# A helical minibinder against a nuclear transport factor 2 family protein

A phenylalanine sat on a strand at one side of this site, with a glutamate beside it in the adjoining loop. Further across lay an arginine between two methionines, and then a helix. The target was a nuclear transport factor 2 family protein from a Deltaproteobacteria bacterium, and the binder was an 80-residue minibinder that laid its first helix over this surface. All structures and outcomes described here came from model predictions, and none was measured.

Target sequence: MSDTSGALAADREFFKALTDGNGDALNRLLADDFILIDVMRGMEVAKTALVELVGSGQLKFESITPADVHERRYGPTAIVSGRTTMRMRFEQTSVTVQSRYVHIYIEDHGSWRMVSAQGTQIAEG

Starting binder sequence: LREELRELLESGMMWKIYLYSMYYELRDEFIREHGREPTKEEMRKALAYKIKILKEEFPEEYKELREELIDEVLRKYFPQ

The predicted pose of the binder on its target:
């Protein structure tokens, strides 16, 4: 049984690094050419920016609750999909966002690194 | 519904985050090219040019990006 993919563990570590404000962990988890397409306006955020904004505390993830998480694997590539409820804060402004997400991982020497992330906002019904 | 999210998008919070993102990318590029940190004025010029190009190419998408935010970003990294 191979349901213990390293990509799913890496995905949990990614969310933990965001909520912990751990820029060093993010730096290790993200590929050098990582791009995030953000859930709010669909703009690209590069690795350096995400690591610095989170690590400095300028962008805080007060909580991230993933659900319905699953993995699809294609050789050294893993695609993790799920949904989140995120509480984010920048300076004095907080927002709670519900989203569907896709994270794409590549296996490199036993480690899984995220190369791409995209979130799509969903409405609460 | 999603009125709270719309209000926050219009508050400019996300534009500050994107401008900080542009700052870090341009700073990294400058350091790679010149081997040193950019000055405040070098960063101002780089950010202003980036915003100008984005507004020319995608005017509807970037119409709410205020150039006045450049000074706010620069104050964080180049205090008086």
């Amino acid at each position: 049984m191979s349901d213990t993919s390293g990509a799913l563990a890496a995905d949990r570590e990614f969310f933990k690094a965001l909520t912990d404000g751990n820029g060093d962990a993010l730096n290790r988890l993200l590929a050098d050419d990582f791009i995030l397409i953000d859930v709010m306006r669909g703009m690209e955020v590069a690795k350096t920016a995400l690591v610095e904004l989170v690590g400095s505390g300028q962008l805080k993830f007060e909580s991230i609750t993933p659900a319905d998480v699953h993995e699809r694997r294609y050789g050294p590539t893993a695609i993790v999909s799920g949904r989140t409820t995120m509480r984010m804060r920048f300076e004095q402004t907080s927002v709670t966002v519900q989203s569907r997400y896709v994270h794409i991982y590549i296996e490199d020497h036993g480690s899984w690194r995220m190369v791409s992330a995209q979130g799509t906002q969903i409405a609460e019904g | 519904l999603r009125e709270e999210l719309r209000e926050l998008l219009e508050s400019g919070m996300m534009w500050k985050i994107y401008l900080y993102s542009m700052y870090y990318e341009l700073r990294d590029e400058f350091i790679r090219e010149h081997g040193r940190e950019p000055t405040k004025e070098e960063m101002r010029k780089a950010l202003a040019y980036k915003i100008k190009i984005l507004k020319e190419e995608f005017p509807e998408e970037y119409k709410e990006l205020r150039e006045e935010l450049i000074d706010e970003v620069l104050r964080k990294y180049f205090p008086q």

Each step changed the binder and was compared with the parent, the best design up to that point.

## The target's helix and the phenylalanine

Step 1 was p.Tyr24Gly/p.Glu25Ile. Binder Tyr24 had rested on the target's Ala49, Glu52 and Leu53 and hydrogen-bonded to Gln58, while binder Glu25 lay against target Ala46. The predicted consequence for complex formation was a loss. The pose shifted: Gly24 only grazed target Thr48, Ile25 met target Ile35 and Glu44, and binder Lys16 left target Phe90 and Glu91. Replacing a large ring with a flexible glycine probably unseated the helix, though Ile25 may have contributed.

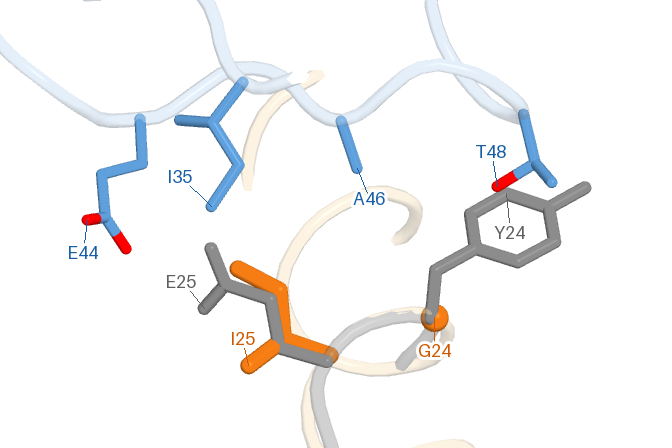
p.Tyr24Gly/p.Glu25Ile near target Ile35, Glu44, Ala46 and Thr48, with the old binder laid onto the new pose, old side chains in gray, new ones in orange and target residues in blue. Only one of the repeated predictions is pictured each time, with dashes for its possible hydrogen bonds; the text counts only contacts that most of the models share.

Step 2 was p.Lys16Leu/p.Ser21Thr. Binder Lys16 had lain on target Phe90 and formed a salt bridge with Glu91; binder Ser21 had scarcely reached target Glu44, Val45 and Ala49. The pair was predicted to harm binding. Leu16 kept the Phe90 contact but could not pair with Glu91. Thr21 packed against target Val45 and Ala46 and hydrogen-bonded to the latter's backbone, so the missing salt bridge was the likelier cost.

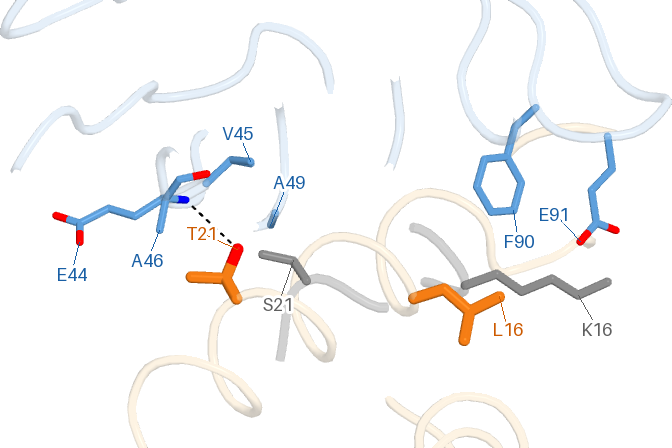
p.Lys16Leu/p.Ser21Thr with target Val45, Ala46, Phe90 and Glu91.

## Around the arginine and across the middle

Step 3, p.Glu61Gln, altered a binder loop residue that had only brushed target Arg41 and Met43. The modelled complex seemed about as tightly bound as before. Gln61 still just skimmed Arg41, so the charge apparently mattered little in this parent.

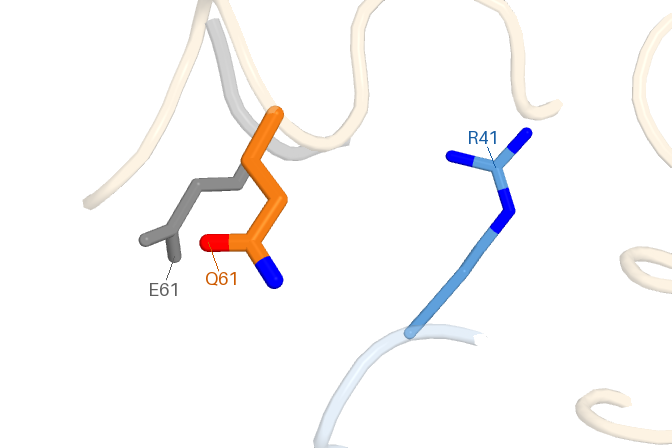
p.Glu61Gln beside target Arg41.

Step 4, p.Met14Leu, replaced a side chain resting on target Met40. By the model's account, it likely had no effect on binding. Leu14 touched both Met40 and Arg41 of the target, suggesting that either hydrophobic side chain could serve.

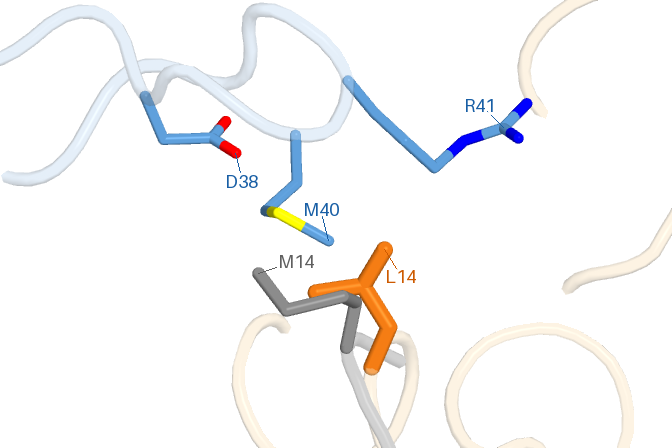
p.Met14Leu with target Asp38, Met40 and Arg41.

Step 5 was p.Leu5Arg/p.Tyr20Phe. Binder Leu5 had made no lasting contact, and Tyr20 had sat against target Leu53 and Phe90. Binding was expected to be on par with the parent's. Arg5 also stayed clear of the target, and Phe20 kept Leu53 while losing Phe90. The tyrosine's hydroxyl appeared dispensable, and the starting design remained the parent.

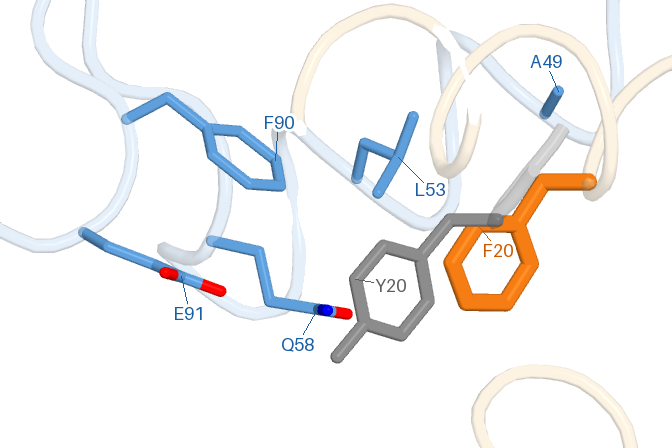
p.Tyr20Phe among target Ala49, Leu53, Gln58 and Phe90.

Step 6 was p.Tyr18Glu/p.Ser21Thr. Binder Tyr18 had packed against target Asp38, Arg41 and Met43, hydrogen-bonding to Asp38 and the Arg41 backbone; Ser21 had hardly touched the target. This variant was expected to bind more tightly, and it became the parent. Glu18 formed a salt bridge with Arg41 and kept Met43, while Thr21 settled against target Met43, Val45 and Ala49. Charge pairing and the extra methyl group could both have helped. Thr21 had also appeared in the weaker variant of step 2, so it did not guarantee a gain.

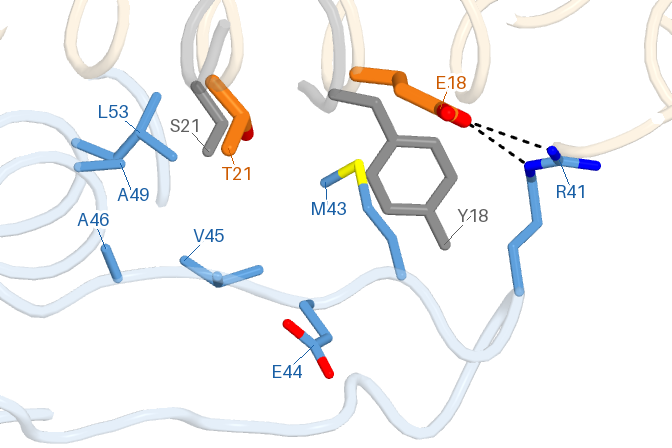
p.Tyr18Glu/p.Ser21Thr with target Arg41, Met43, Val45 and Ala49.

## The two flanks of the site

Step 7 was p.Tyr24Leu/p.Tyr62Phe. Binder Tyr24 had covered target Ala49, Glu52, Leu53 and Gln58, with its hydrogen bond to Gln58; binder Tyr62 had only grazed target Arg41. The computed result for complex formation was a large loss. Leu24 kept the helical contacts but lost Gln58 entirely, whereas Phe62 behaved much like the tyrosine. That pointed to the reach and hydroxyl of Tyr24, without isolating them.

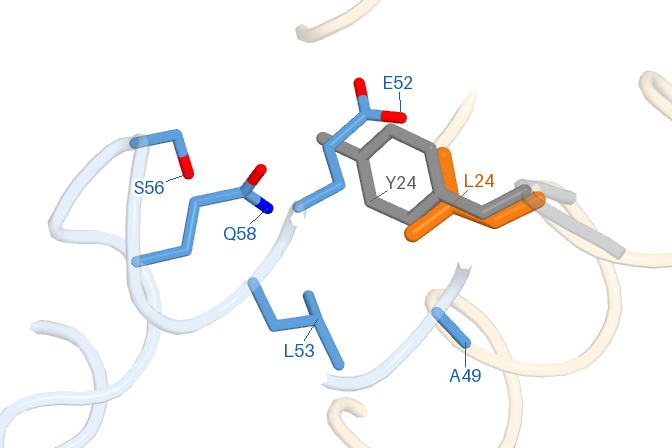
p.Tyr24Leu with target Ala49, Glu52, Leu53 and Gln58.

Step 8, p.Glu10Ile, changed a residue with no stable hold on the target. It was predicted to benefit binding and was carried forward. Ile10 packed on target Val95, and binder Met13 gained target Thr93 and Val95 as binder Glu4 and Leu8 gave up their contacts there. A branched hydrocarbon probably suited this nonpolar patch of strand better than a carboxylate.

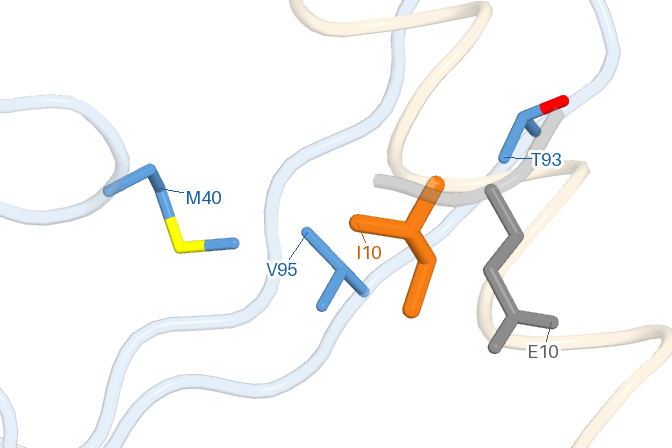
p.Glu10Ile near target Met40, Thr93 and Val95, with the old binder laid onto the new pose.

Step 9 was p.Lys16Pro/p.Asp28Ser. Binder Lys16 had engaged target Phe90 and Glu91, and binder Asp28 had leaned on target Thr48. The complex seemed far more loosely bound in the prediction. The model could not place the binder reliably, so no new contacts could be read. Proline removed the charge and lacks the backbone NH that a helix needs, making it the natural suspect.

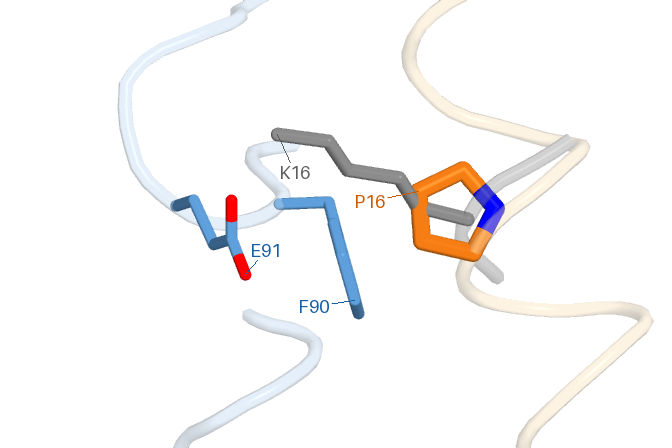
p.Lys16Pro with target Phe90 and Glu91.

Step 10 was p.Leu9Thr/p.Tyr77Met. Binder Leu9 had barely reached target Thr93, and Tyr77, in the binder's third helix, had hydrogen-bonded to target Gln58. According to the model, the pair likely enhanced binding, and both changes entered the parent. Thr9 now packed against Thr93; Met77 made no lasting contact, and binder Lys76 also left Gln58. The compact threonine may have fitted the strand better, but the credit could not be divided. Either way, the third helix apparently did not need Gln58.

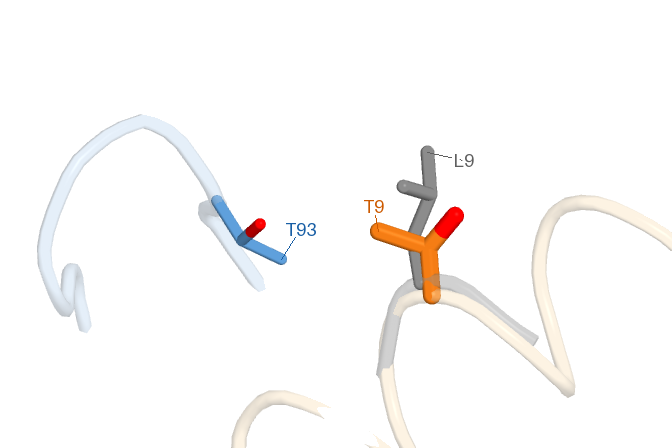
p.Leu9Thr beside target Thr93.

## The phenylalanine patch and the charged pairs

Step 11 was p.Arg6Tyr/p.Met13Asn. Binder Arg6 had skimmed target Val95, while Met13 had spanned target Phe90, Thr93 and Val95. The variant was expected to show weaker binding than the parent. Tyr6 remained marginal. Asn13 kept Phe90 and hydrogen-bonded to Thr93 but lost Val95, and the polar bond probably did not repay the lost packing.

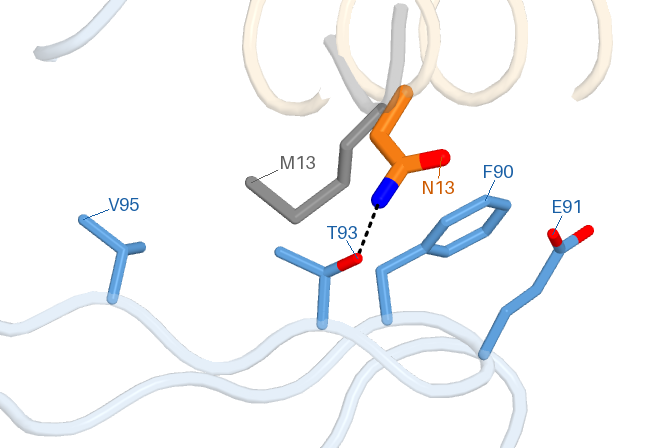
p.Met13Asn with target Phe90, Thr93 and Val95.

Step 12 was p.Lys16Ile/p.Glu72Asp. Binder Lys16 had touched target Phe90 and paired with Glu91, while binder Glu72 had held a like charge near that same glutamate. The model led one to expect a weaker grip on the target. Asp72 drew away, which should have eased any repulsion, but Ile16 retained only Phe90. As in step 2, hydrophobic contact seemed a poor substitute for the salt bridge.

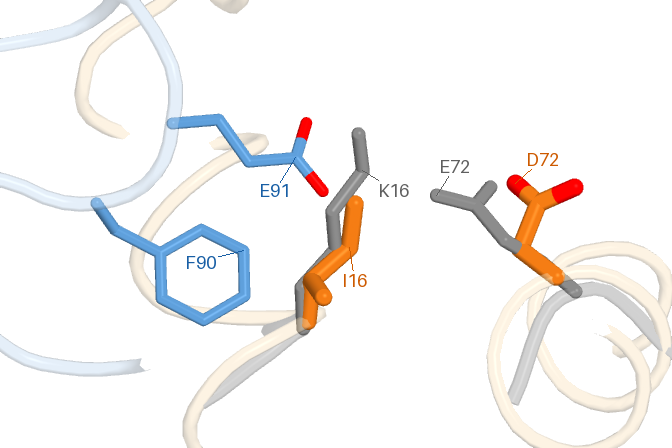
p.Lys16Ile/p.Glu72Asp with target Phe90 and Glu91.

Step 13 was p.Glu18Phe/p.Glu61Leu. In this parent both binder glutamates formed salt bridges with target Arg41, and Glu18 also touched target Met43. The predicted effect on complex formation was a loss. Phe18 kept only Met43, and Leu61 had no steady partner. Leaving the arginine without either carboxylate was the probable cause. Step 3 had removed the charge at position 61 harmlessly, but before it formed a salt bridge.

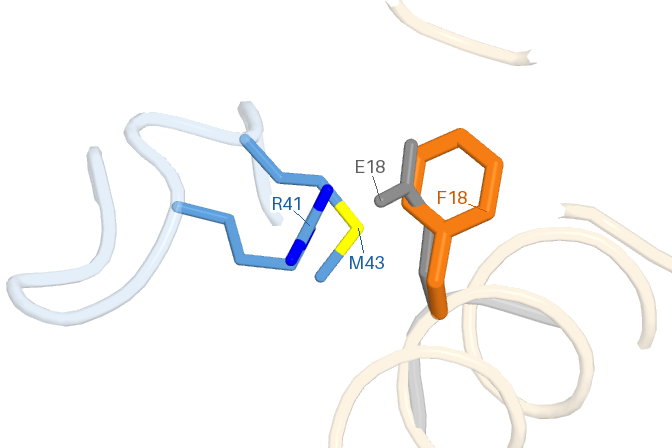
p.Glu18Phe with target Arg41 and Met43.

Step 14 was p.Met13Leu/p.Met14Asp. Binder Met13 had lain across target Phe90, Thr93 and Val95, and Met14 against target Met40 and Arg41. The pair was predicted to be very harmful to binding. Leu13 lost Val95, Asp14 touched Arg41 without a salt bridge and lost Met40, and binder Thr9 left Thr93. Since leucine had been tolerated at position 14, a short, charged side chain there was a plausible culprit, perhaps compounded by the reduced reach at position 13.

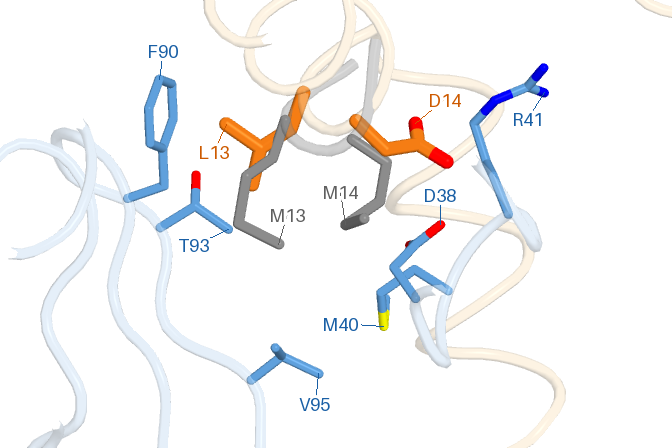
p.Met13Leu/p.Met14Asp with target Met40, Arg41, Phe90, Thr93 and Val95.

## The centre and the rim

Step 15 was p.Ile17Tyr/p.Asp28Tyr. Binder Ile17 had rested on target Phe90, and Asp28 on target Thr48. The modelled complex seemed more loosely bound. Yet Tyr17 hydrogen-bonded to target Asp38 and packed on it and on Met43, Leu53, Leu59 and Phe90, while Tyr28 kept Thr48. The contacts did not readily explain the loss, though binder Met13 left target Val95, perhaps because the new ring crowded the interface.

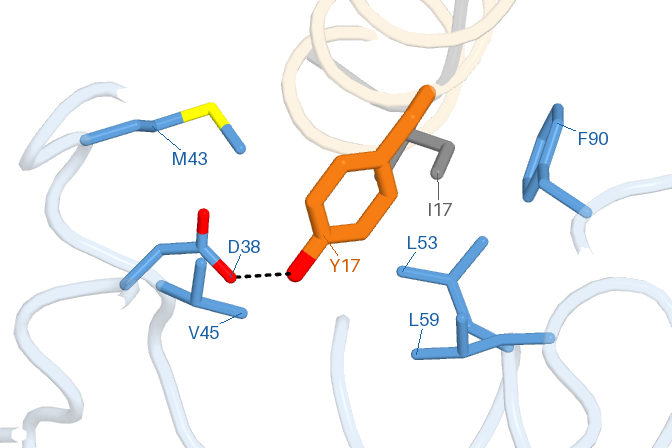
p.Ile17Tyr among target Asp38, Met43, Leu53, Leu59 and Phe90.

Step 16 was p.Tyr24Val/p.Glu72Gln. Binder Tyr24 had stretched from the target's helix to its hydrogen bond with Gln58, and binder Glu72 had sat near target Glu91. On the model's evidence, the pair likely diminished binding greatly. Val24 kept target Ala49 and Glu52 but lost Leu53 and Gln58. Gln72 made no stable contact, and binder Lys76 gained a salt bridge with Glu91. With the electrostatics apparently improved, shrinking Tyr24 was again the likelier cause.

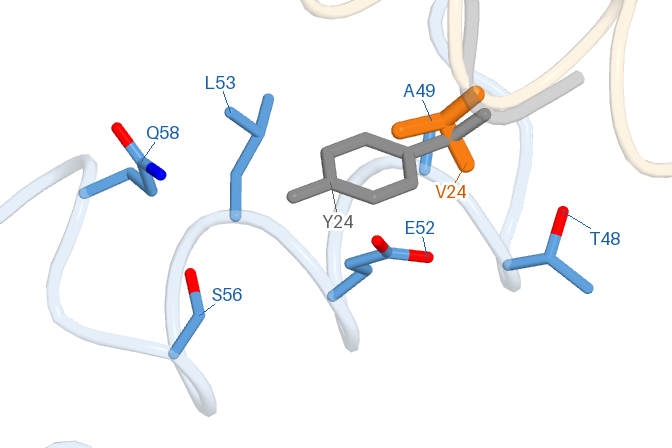
p.Tyr24Val with target Ala49, Glu52, Leu53 and Gln58.

Step 17 was p.Arg6Phe/p.Tyr62Leu. Binder Arg6 and Tyr62 had only brushed target Val95 and Arg41, respectively. Binding was expected to fall below the parent's. Neither new side chain held the target, and the binder lost both the Thr9 contact with target Thr93 and the Glu61 salt bridge with target Arg41. The cost may therefore have been indirect, through small shifts in neighbouring residues.

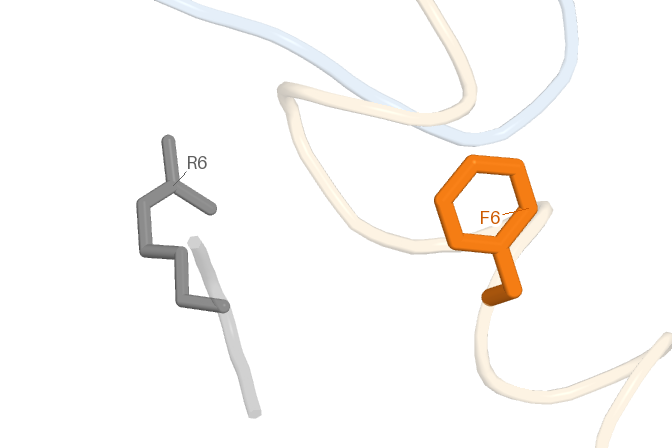
p.Arg6Phe, with the old binder laid onto the new pose and no target residue close enough to be drawn.

## What the target asked of a binder

The best design was the parent from step 10, carrying p.Leu9Thr/p.Glu10Ile/p.Tyr18Glu/p.Ser21Thr/p.Tyr77Met. It was predicted to bind far better than the starting design, with a confidently modelled interface.

Final binder sequence: LREELRELTISGMMWKIELYTMYYELRDEFIREHGREPTKEEMRKALAYKIKILKEEFPEEYKELREELIDEVLRKMFPQ

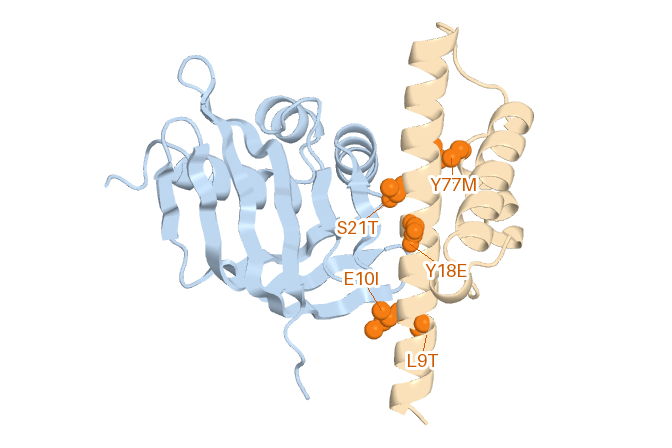
The whole final complex, with the target in pale blue, the binder in pale orange and side chains that differ from the start as orange spheres.

The predictions favored an unbroken first helix with hydrophobic side chains over the target's Phe90, Thr93 and Val95: Ile10, a long Met13 and a compact Ile17, with Thr9 alongside. Binder position 14 took methionine or leucine against target Met40, and position 20 took tyrosine or phenylalanine. Binder Thr21 fitted against target Met43, Val45 and Ala49, while Tyr24 supplied a ring for the target's helix and a hydrogen bond to Gln58. Complementary charges flanked this packing, with binder Lys16 facing target Glu91, and binder Glu18 and Glu61 facing target Arg41.

The predictions argued against shrinking Tyr24, putting proline in the helix, trading those charges for hydrophobic groups, placing short polar residues at positions 13 and 14, or adding bulk at 17. Even changes at the marginal positions 6 and 62 were not safe. Most of these warnings came from paired changes, and the firmest were at positions 16 and 24, where every variant tried was predicted to bind more weakly.